The binder covers a helical stretch and neighboring loops on a protein adenylyltransferase from Methanobrevibacter, a surface that mixes hydrophobic side chains with polar and acidic ones. The binder is a nanobody, with three variable loops (CDR1 to CDR3) on a supporting framework.

Target sequence: MNRKEIAIDFANSLNHPEIEKIILFGSVARGDDTEDSDIDVIIFVANERDEFKINDDVYTKVMDIVCNNMEYISAKIININHYNKYKHNAFYSNVDKEGVILA

Starting nanobody: QVQLVESGGGSVQAGGSLRLSCAASGSISGIMIMGWYRQAPGKQRELVAAIDPGGGTTYADFVKGRFTISRDNAKNTVYLQMNSLKPEDTAVYYCKAFELDPGGRLVRGDYWGQGTQVTVSS

Predicted complex (target, then binder):
């Protein structure tokens, strides 16, 4: 299973109503990843406090991918309102350019 | 630093067997999740098998019961027994490992071995 497929499966395993969207970014999304690359993922939640509601399950799913695929998903949980407010900063602009929506 | 050293590669005829070993050494602070990848010429590196510290195993679909991954925790060594080898199994086989801390959390950085060549002739 390639890294994009792994990222899609990871995103689909997260069945939480708090999640607004999940984006693959970084070298895997660009297609220039190497053997040493992580799989970079942003998980957007509706409210700042919602991060704590999903954090343990996200970590469990990251460890499942390590055990089953020997790959590491570097997952960040971000408040979507913060993203929308600051989406033109350099980091979010790069995410918008290269990101692939997973869910 | 952790170092991974593969051994046991070589040339065999189709239907033959090989046993690969990957020994982890160096500053190991915890326990390892270990696995094997392979890369055939012109193809991307692909997972073959993985084993967690408790002995749980995962195999790629193309293995179809022909390969068995096992580990010796006392030696920090993982093995890949490869039976019923086919010409399609010809590749460089790489060991990969993740380290867990004593609390069971993933330590930053994965480790790769240098690779060992497996050649299966028809």
């Amino acid at each position: 299973m390639n890294r994009k497929e792994i990222a899609i499966d990871f995103a689909n395993s997260l069945n939480h109503p708090e999640i607004e969207k999940i984006i693959l970014f970084g070298s895997v999304a660009r297609g220039d990843d190497t053997e040493d690359s992580d799989i970079d993922v942003i998980i957007f939640v509706a409210n700042e406090r919602d991060e704590f509601k999903i954090n343990d399950d996200v970590y469990t799913k990251v460890m499942d991918i390590v055990c089953n695929n020997m790959e590491y998903i570097s997952a960040k949980i971000i408040n979507i309102n913060h993203y929308n407010k600051y989406k033109h900063n350099a980091f979010y602009s790069n995410v918008d350019k290269e990101g692939v929506i997973l869910a | 630093q952790v170092q991974l050293v593969e051994s046991g590669g070589g040339s065999v005829q189709a239907g033959g067997s090989l046993r690969l070993s990957c020994a982890a050494s160096g500053s190991i602070s915890g326990i390892m999740i270990m696995g094997w990848y392979r890369q055939a010429p012109g193809k991307q590196r692909e997972l073959v098998a993985a084993i967690d510290p408790g002995g749980g195993t995962t195999y790629a679909d193309f293995v179809k019961g022909r390969f068995t991954i096992s580990r010796d925790n006392a030696k920090n060594t993982v093995y890949l027994q490869m039976n019923s080898l086919k010409p399609e199994d010809t590749a460089v086989y790489y060991c990969k490992a993740f380290e867990l801390d004593p609390g069971g959390r993933l330590v930053r950085g994965d480790y790769w071995g240098q690779g060992t060549q497996v050649t299966v002739s028809s």

Numbering is sequential along each chain, not by an antibody scheme, and residues belong to the nanobody unless marked as the target's. All structures and binding changes here are computed predictions, not measurements. Each mutant is built from and compared with the parent sequence, the best design so far, which only an improved mutant replaces.

Problem: How do T58N in CDR2 and F98V in CDR3 affect binding?

Solution: Predicted affinity is essentially unchanged. Asn58 hydrogen-bonds to the backbone of target Asn68, a residue Thr58 only grazes. Val98 keeps the contacts of Phe98 with target Val66 and Met70 but loses Tyr72, while Ile33 reaches target Met70 and Leu100 target Met63. Gains and losses may cancel.

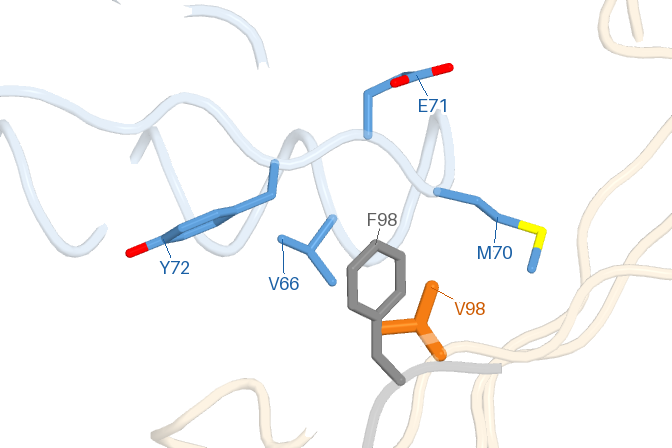
F98V beside target Val66, Met70, Glu71 and Tyr72, with the old side chain gray, the new one orange and the target's residues blue. Here and below, any dashes link polar atoms that lie close in one sampled model; the discussion ignores those that don't recur across predictions.

Problem: What follows from A97I and R105M, both in CDR3?

Solution: The pair is expected to reduce affinity. In the parent sequence, Ala97 brushes target Met70 and Arg105 lies against target Tyr59. The mutant cannot be placed reliably on the target, so its contacts are unknown.

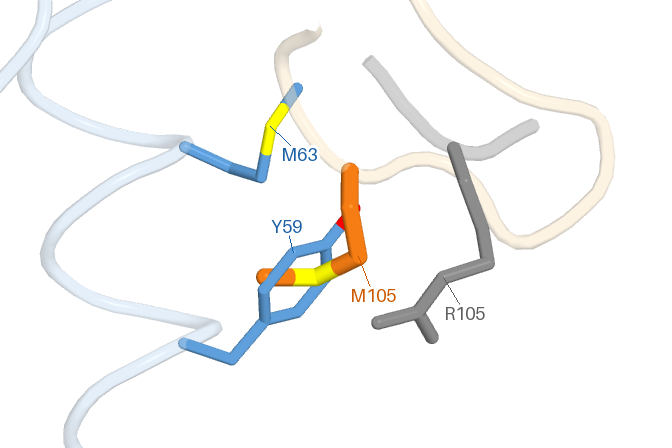
R105M near target Tyr59 and Met63, overlaid on the parent pose.

Problem: What happens with G56E in CDR2 and D110A in CDR3?

Solution: This mutant is expected to enhance affinity and becomes the parent sequence. One loop gains a negative charge and the other loses one, but neither position touches the target consistently before or after. The contacts do not explain the gain.

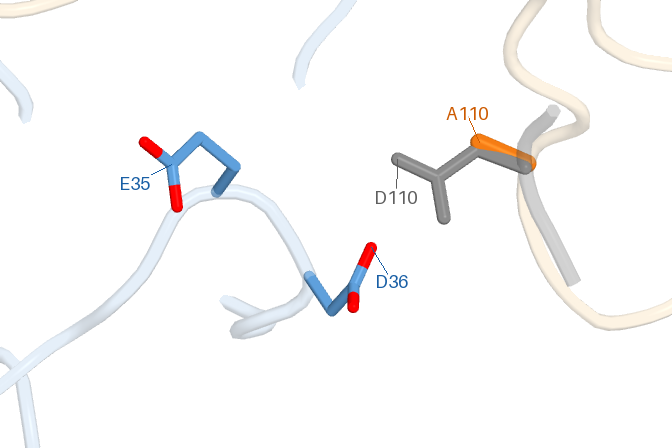
D110A with target Glu35 and Asp36.

Problem: How does F98V fare alongside L106R in CDR3?

Solution: Reduced affinity is expected. Val98 retains target Val66 and Met70 but gives up Glu71 and Tyr72. Leu106 rests on target Val66 and Tyr72, whereas Arg106 merely skims target Met63. New contacts from Tyr37 to target Glu71 and from Val107 to target Tyr72 apparently cannot replace the lost packing.

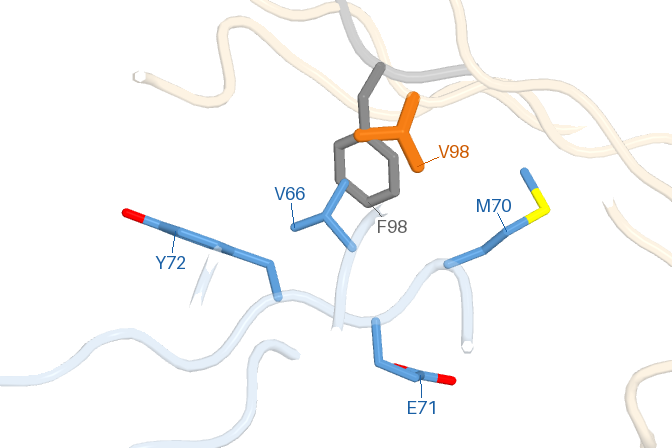
F98V among target Val66, Met70, Glu71 and Tyr72.

Problem: And if the same positions receive F98L and L106G?

Solution: These mutations are expected to enhance affinity, and both are kept. Leu98 contacts only target Met70, and Gly106 hardly meets the target. However, Val107 takes over the packing on target Val66 and Tyr72, and Arg105 forms a salt bridge with target Asp56. Flexible glycine may let its neighbors settle better, although neither mutation is tested alone.

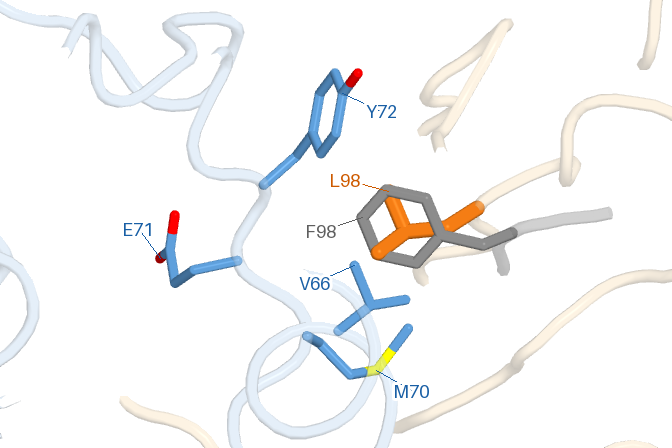
F98L facing target Val66, Met70, Glu71 and Tyr72.

Problem: What do M34F in CDR1 and L98E in CDR3 do?

Solution: They are expected to reduce affinity sharply, and no dependable binding pose emerges. Leu98 had packed against target Met70, which Met34 only grazed. A carboxylate beside that hydrophobic side chain is plausibly costly, though Phe34 may contribute.

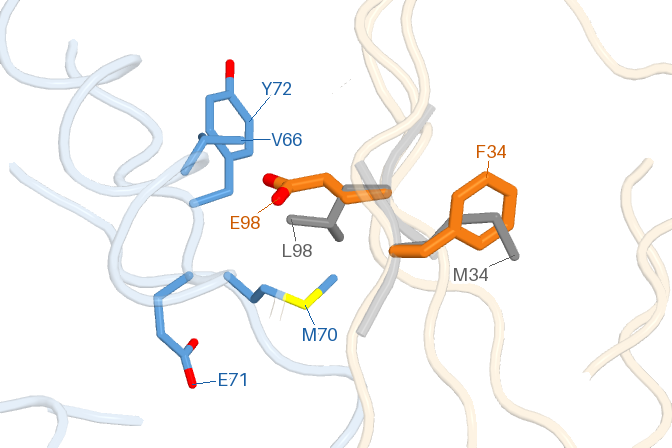
L98E and M34F overlaid on the parent pose, with target Val66, Met70, Glu71 and Tyr72.

Problem: How does binding respond to R105L and G106P in CDR3?

Solution: A large reduction in affinity is predicted. Leu105 still lies on target Tyr59 but cannot form arginine's salt bridge to target Asp56. Pro106 gains target Val66 and Tyr72, while Val107 loses that valine. The missing charge or a stiffer loop may outweigh a new salt bridge from Lys96 to target Glu71.

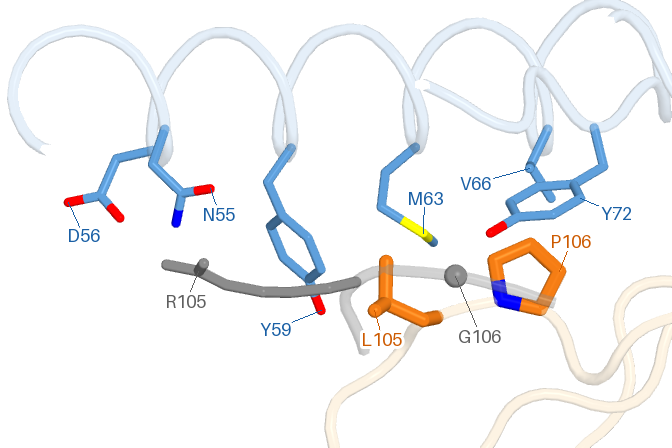
R105L and G106P with target Asp56, Tyr59, Val66 and Tyr72.

Problem: What is the effect of D101T and G106R in CDR3?

Solution: Affinity is expected to fall steeply. Position 101 has no stable target contact either way, and Arg106, like glycine, only skirts the surface. Thr58 even gains a hydrogen bond to target Asn68, so the contacts leave this loss unexplained.

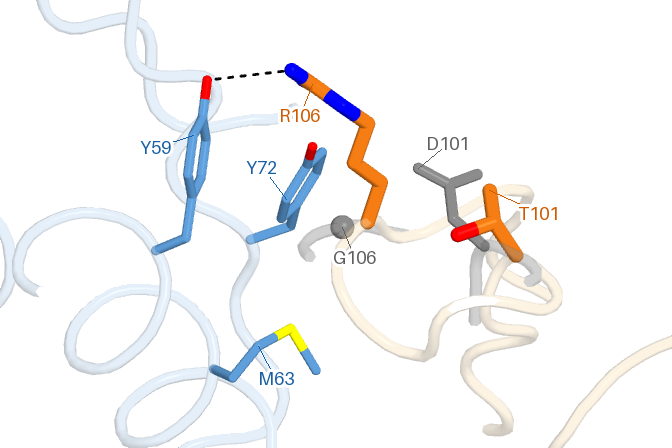
G106R and D101T with target Tyr59, Met63 and Tyr72.

Problem: What about the adjacent CDR3 mutations G106K and V107I?

Solution: Together they are expected to reduce affinity greatly. Lys106 makes only glancing contact with target Tyr72. Val107 spans target Val66 and Tyr72, but Ile107 keeps just the tyrosine, suggesting that the bulkier loop fits this hydrophobic patch less well.

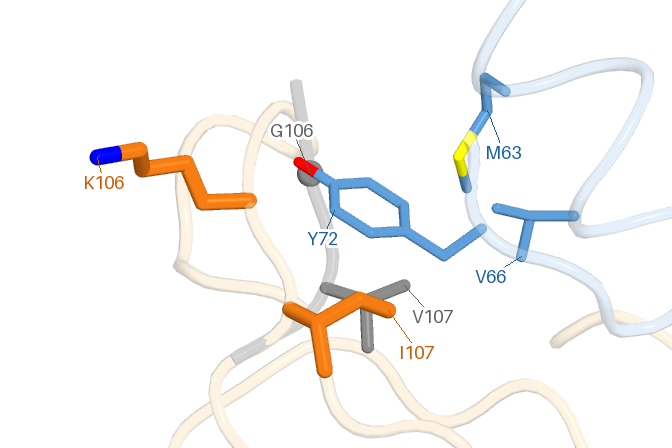
V107I and G106K near target Met63, Val66 and Tyr72.

Problem: Where do K96V and V107F in CDR3 take the design?

Solution: Predicted affinity drops far below that of the parent sequence, with no trustworthy pose. Valine cannot supply the hydrogen bond from the Lys96 side chain to the backbone of target Met70. Phenylalanine may also be too large for the place of Val107 on target Val66 and Tyr72.

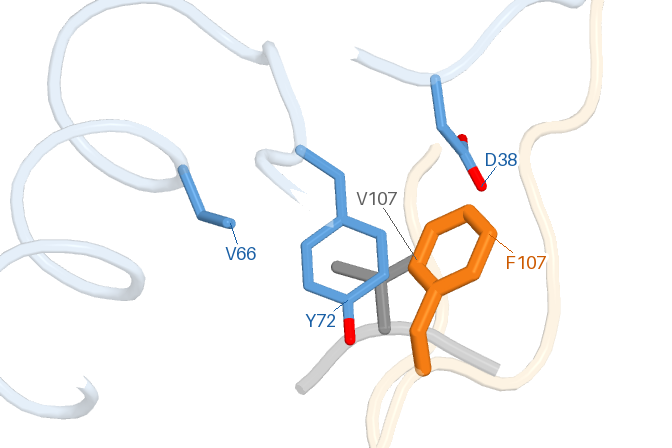
V107F overlaid on the parent pose, with target Asp38, Val66 and Tyr72.

Problem: What results from I33V in CDR1 and A97L in CDR3?

Solution: Affinity is expected to hold steady, so the parent sequence stays. Val33 keeps target Cys67 and trades Val66 for Met70, while position 97 still only brushes that methionine. Added contacts from Asp52 to target Cys67 and Thr58 to target Asn68 bring no clear benefit.

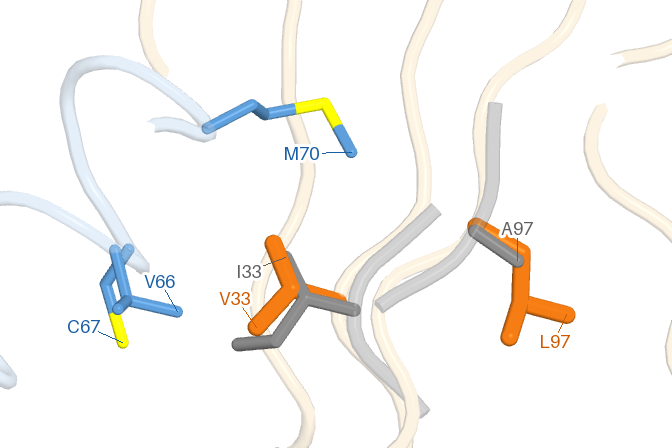
I33V and A97L with target Val66, Cys67 and Met70.

Problem: How does R105M perform when paired with A97G?

Solution: This mutant is expected to have much lower affinity. Met105 preserves contact with target Tyr59 but forfeits the salt bridge to Asp56, and Val107 slips off target Val66. Gly97, like alanine, scarcely reaches target Met70. Losing arginine is a plausible cause, though glycine might also loosen the base of CDR3.

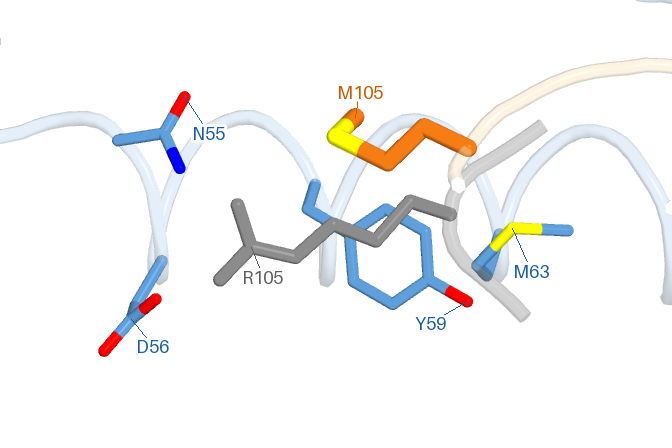
R105M beside target Asn55, Asp56, Tyr59 and Met63.

Problem: What happens when CDR1 receives I33W and G35W?

Solution: A severe reduction in affinity is expected, and the binding geometry becomes uncertain. Ile33 had rested on target Val66 and Cys67, with Gly35 just reaching target Met70. Two indole rings probably crowd this region.

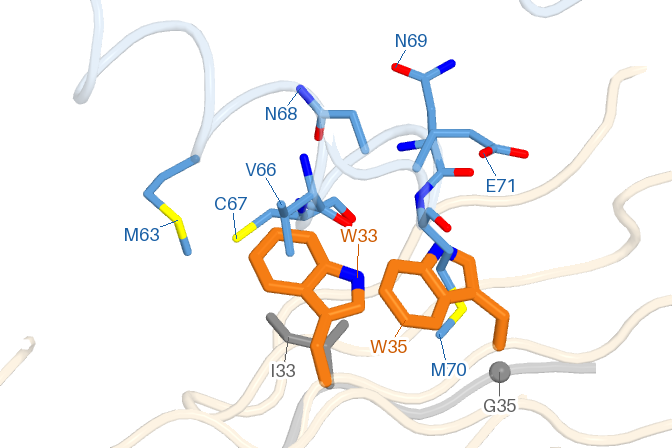
I33W and G35W overlaid on the parent pose, around target Val66, Cys67 and Met70.

Problem: What comes of M34Y in CDR1 and A110S in CDR3?

Solution: Enhanced affinity is expected, and this becomes the parent sequence. Tyr34, like methionine, only grazes target Met70, and position 110 still lacks a lasting contact. Thr58 gains a hydrogen bond to target Asn68, but unsuccessful mutants form it too, so the benefit may be indirect.

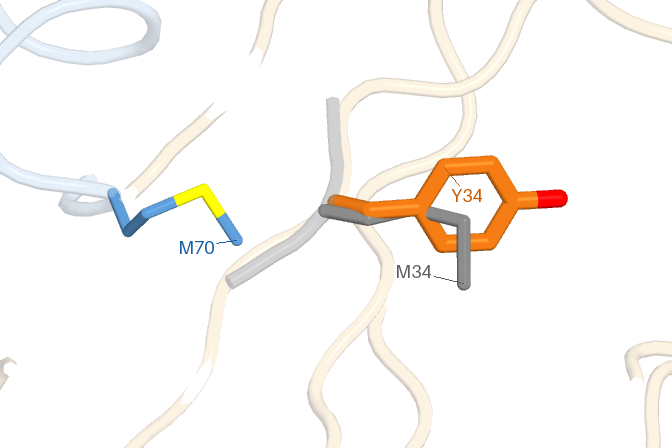
M34Y with target Met70.

Problem: How do G106I and V107F in CDR3 alter binding?

Solution: They are expected to reduce affinity substantially. Ile106 hardly engages the target, and Phe107 keeps target Tyr72 but exchanges Val66 for Ser37 and Asp38, polar partners that probably suit its ring poorly. Thr58 lets go of target Asn68. Salt bridges from Arg45 to target Glu35 and Lys96 to target Glu71 do not rescue the mutant.

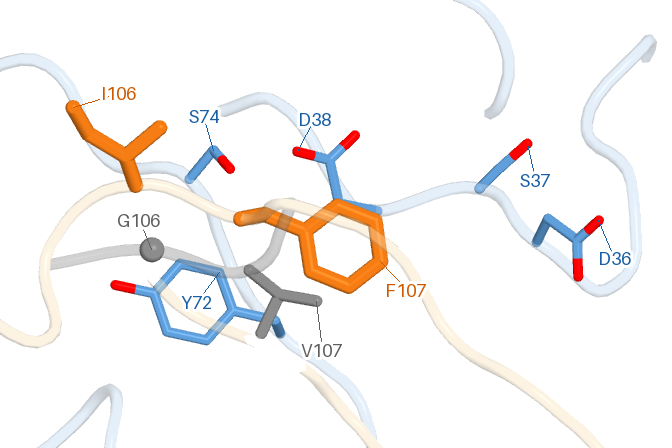
V107F and G106I near target Ser37, Asp38 and Tyr72, with the parent overlaid on the mutant's pose.

Problem: What do I33F in CDR1 and G104F in CDR3 bring?

Solution: The prediction is reduced affinity. Phe33 extends beyond target Met70 to Met63 and Val66, and Phe104 lies against target Met63, which glycine only skimmed. Despite these and new polar contacts, Val107 loses target Val66 and Lys96 approaches target Arg3. Displaced packing and charge repulsion may outweigh the gains.

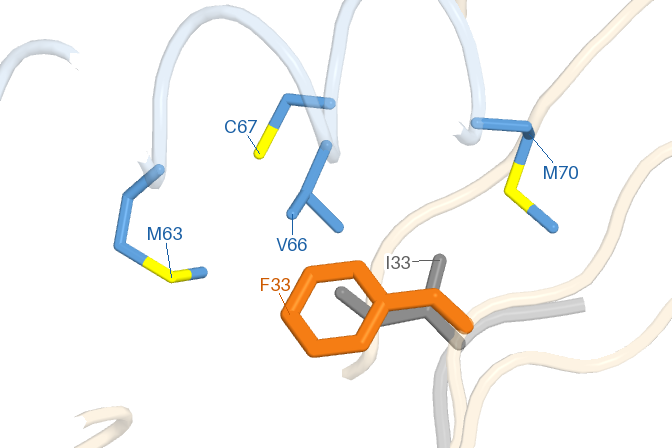
I33F among target Met63, Val66, Cys67 and Met70.

Problem: How does a mutant with G35D in CDR1 and R105K in CDR3 compare?

Solution: Its predicted affinity is far lower, and it has no reliable placement. Asp35 would put a charge near hydrophobic target Met70. Lysine stays positive but lacks the flat guanidinium group, which may suit target Tyr59, the remaining partner of Arg105 in this parent sequence.

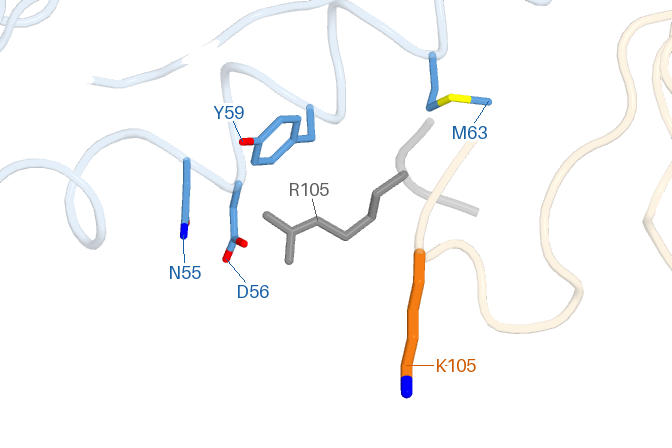
R105K overlaid on the parent pose, with target Asn55, Asp56, Tyr59 and Met63.

Problem: What about G35Y in CDR1 with D52Y in CDR2?

Solution: The pair is expected to reduce affinity drastically, leaving the complex poorly defined. Gly35 and Asp52 had lightly touched target Met70 and Cys67, respectively. Every replacement of Gly35 has given a similar result, hinting at little room there, though each came with a second mutation.

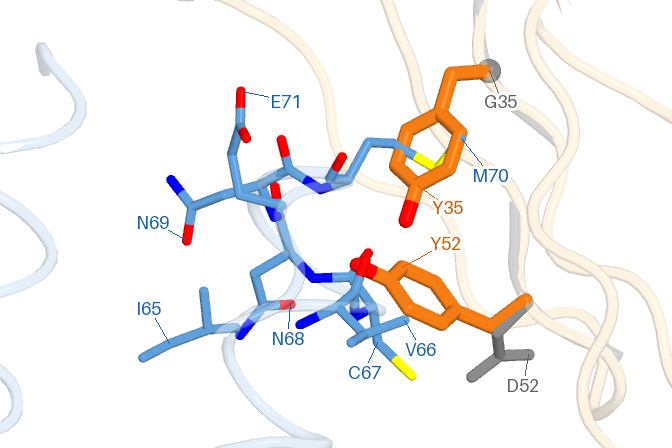
D52Y and G35Y overlaid on the parent pose, near target Val66, Cys67 and Met70.

Problem: What follows from D52N in CDR2 and R105Q in CDR3?

Solution: Affinity is expected to decline. Asn52 sits more firmly against target Cys67 than aspartate does, but Gln105 leaves target Tyr59 and only brushes Met63. The lost arginine contact seems the likelier cause.

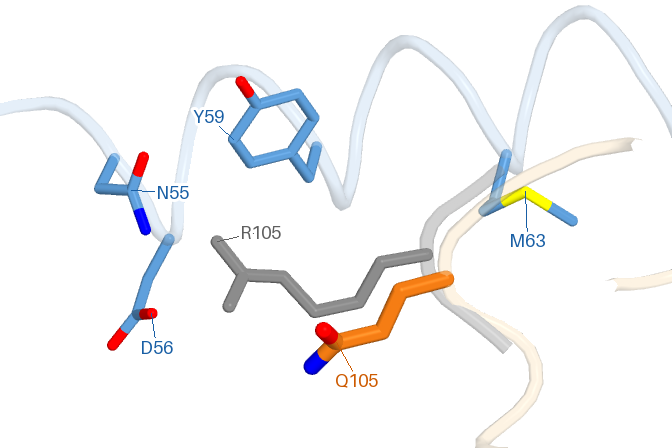
R105Q with target Asn55, Asp56, Tyr59 and Met63.

The best design carries M34Y, G56E, F98L, L106G and D110S, the last by way of alanine. It has a confidently modelled interface and is expected to bind far more strongly than the starting nanobody.

Final nanobody: QVQLVESGGGSVQAGGSLRLSCAASGSISGIMIYGWYRQAPGKQRELVAAIDPGGETTYADFVKGRFTISRDNAKNTVYLQMNSLKPEDTAVYYCKALELDPGGRGVRGSYWGQGTQVTVSS

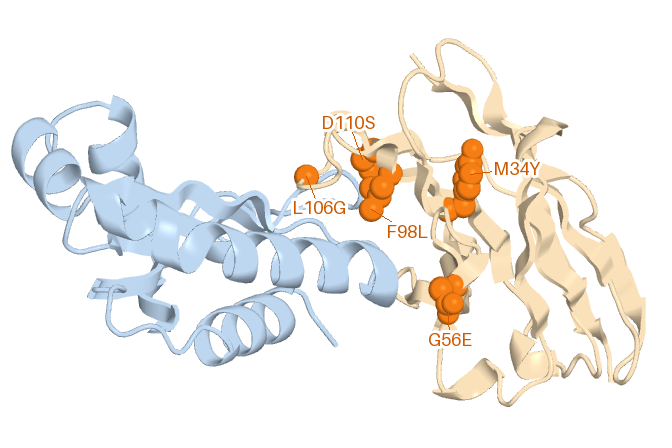
The final complex, with the target pale blue, the nanobody pale orange and side chains that differ from the start as orange spheres.

The predictions favor a binder that surrounds target Met70 with nonpolar surface, supplied here by Ile33, Tyr37, Leu47, Ala50 and Leu98, while Lys96 hydrogen-bonds to its backbone. Along CDR3, they favor arginine at 105 against target Tyr59, glycine at 106, and a compact valine at 107 across target Val66 and Tyr72, with Leu100 covering target Met63. At the polar edges, Thr58 hydrogen-bonds to target Asn68, framework Arg45 meets target Glu35, and Trp112 hydrogen-bonds to target Glu35 and Asp36. Tyr34, Glu56 and Ser110 accompany predicted gains without a clear contact role.

Because mutations come in pairs, individual preferences remain inferences. The predictions argue against a side chain at 35, a negative charge at 98, replacing Lys96 or Arg105, and enlarging Gly106 or Val107. Extra aromatic bulk or new salt bridges bring no predicted advantage in mutants where position 107 loses its hold on target Val66.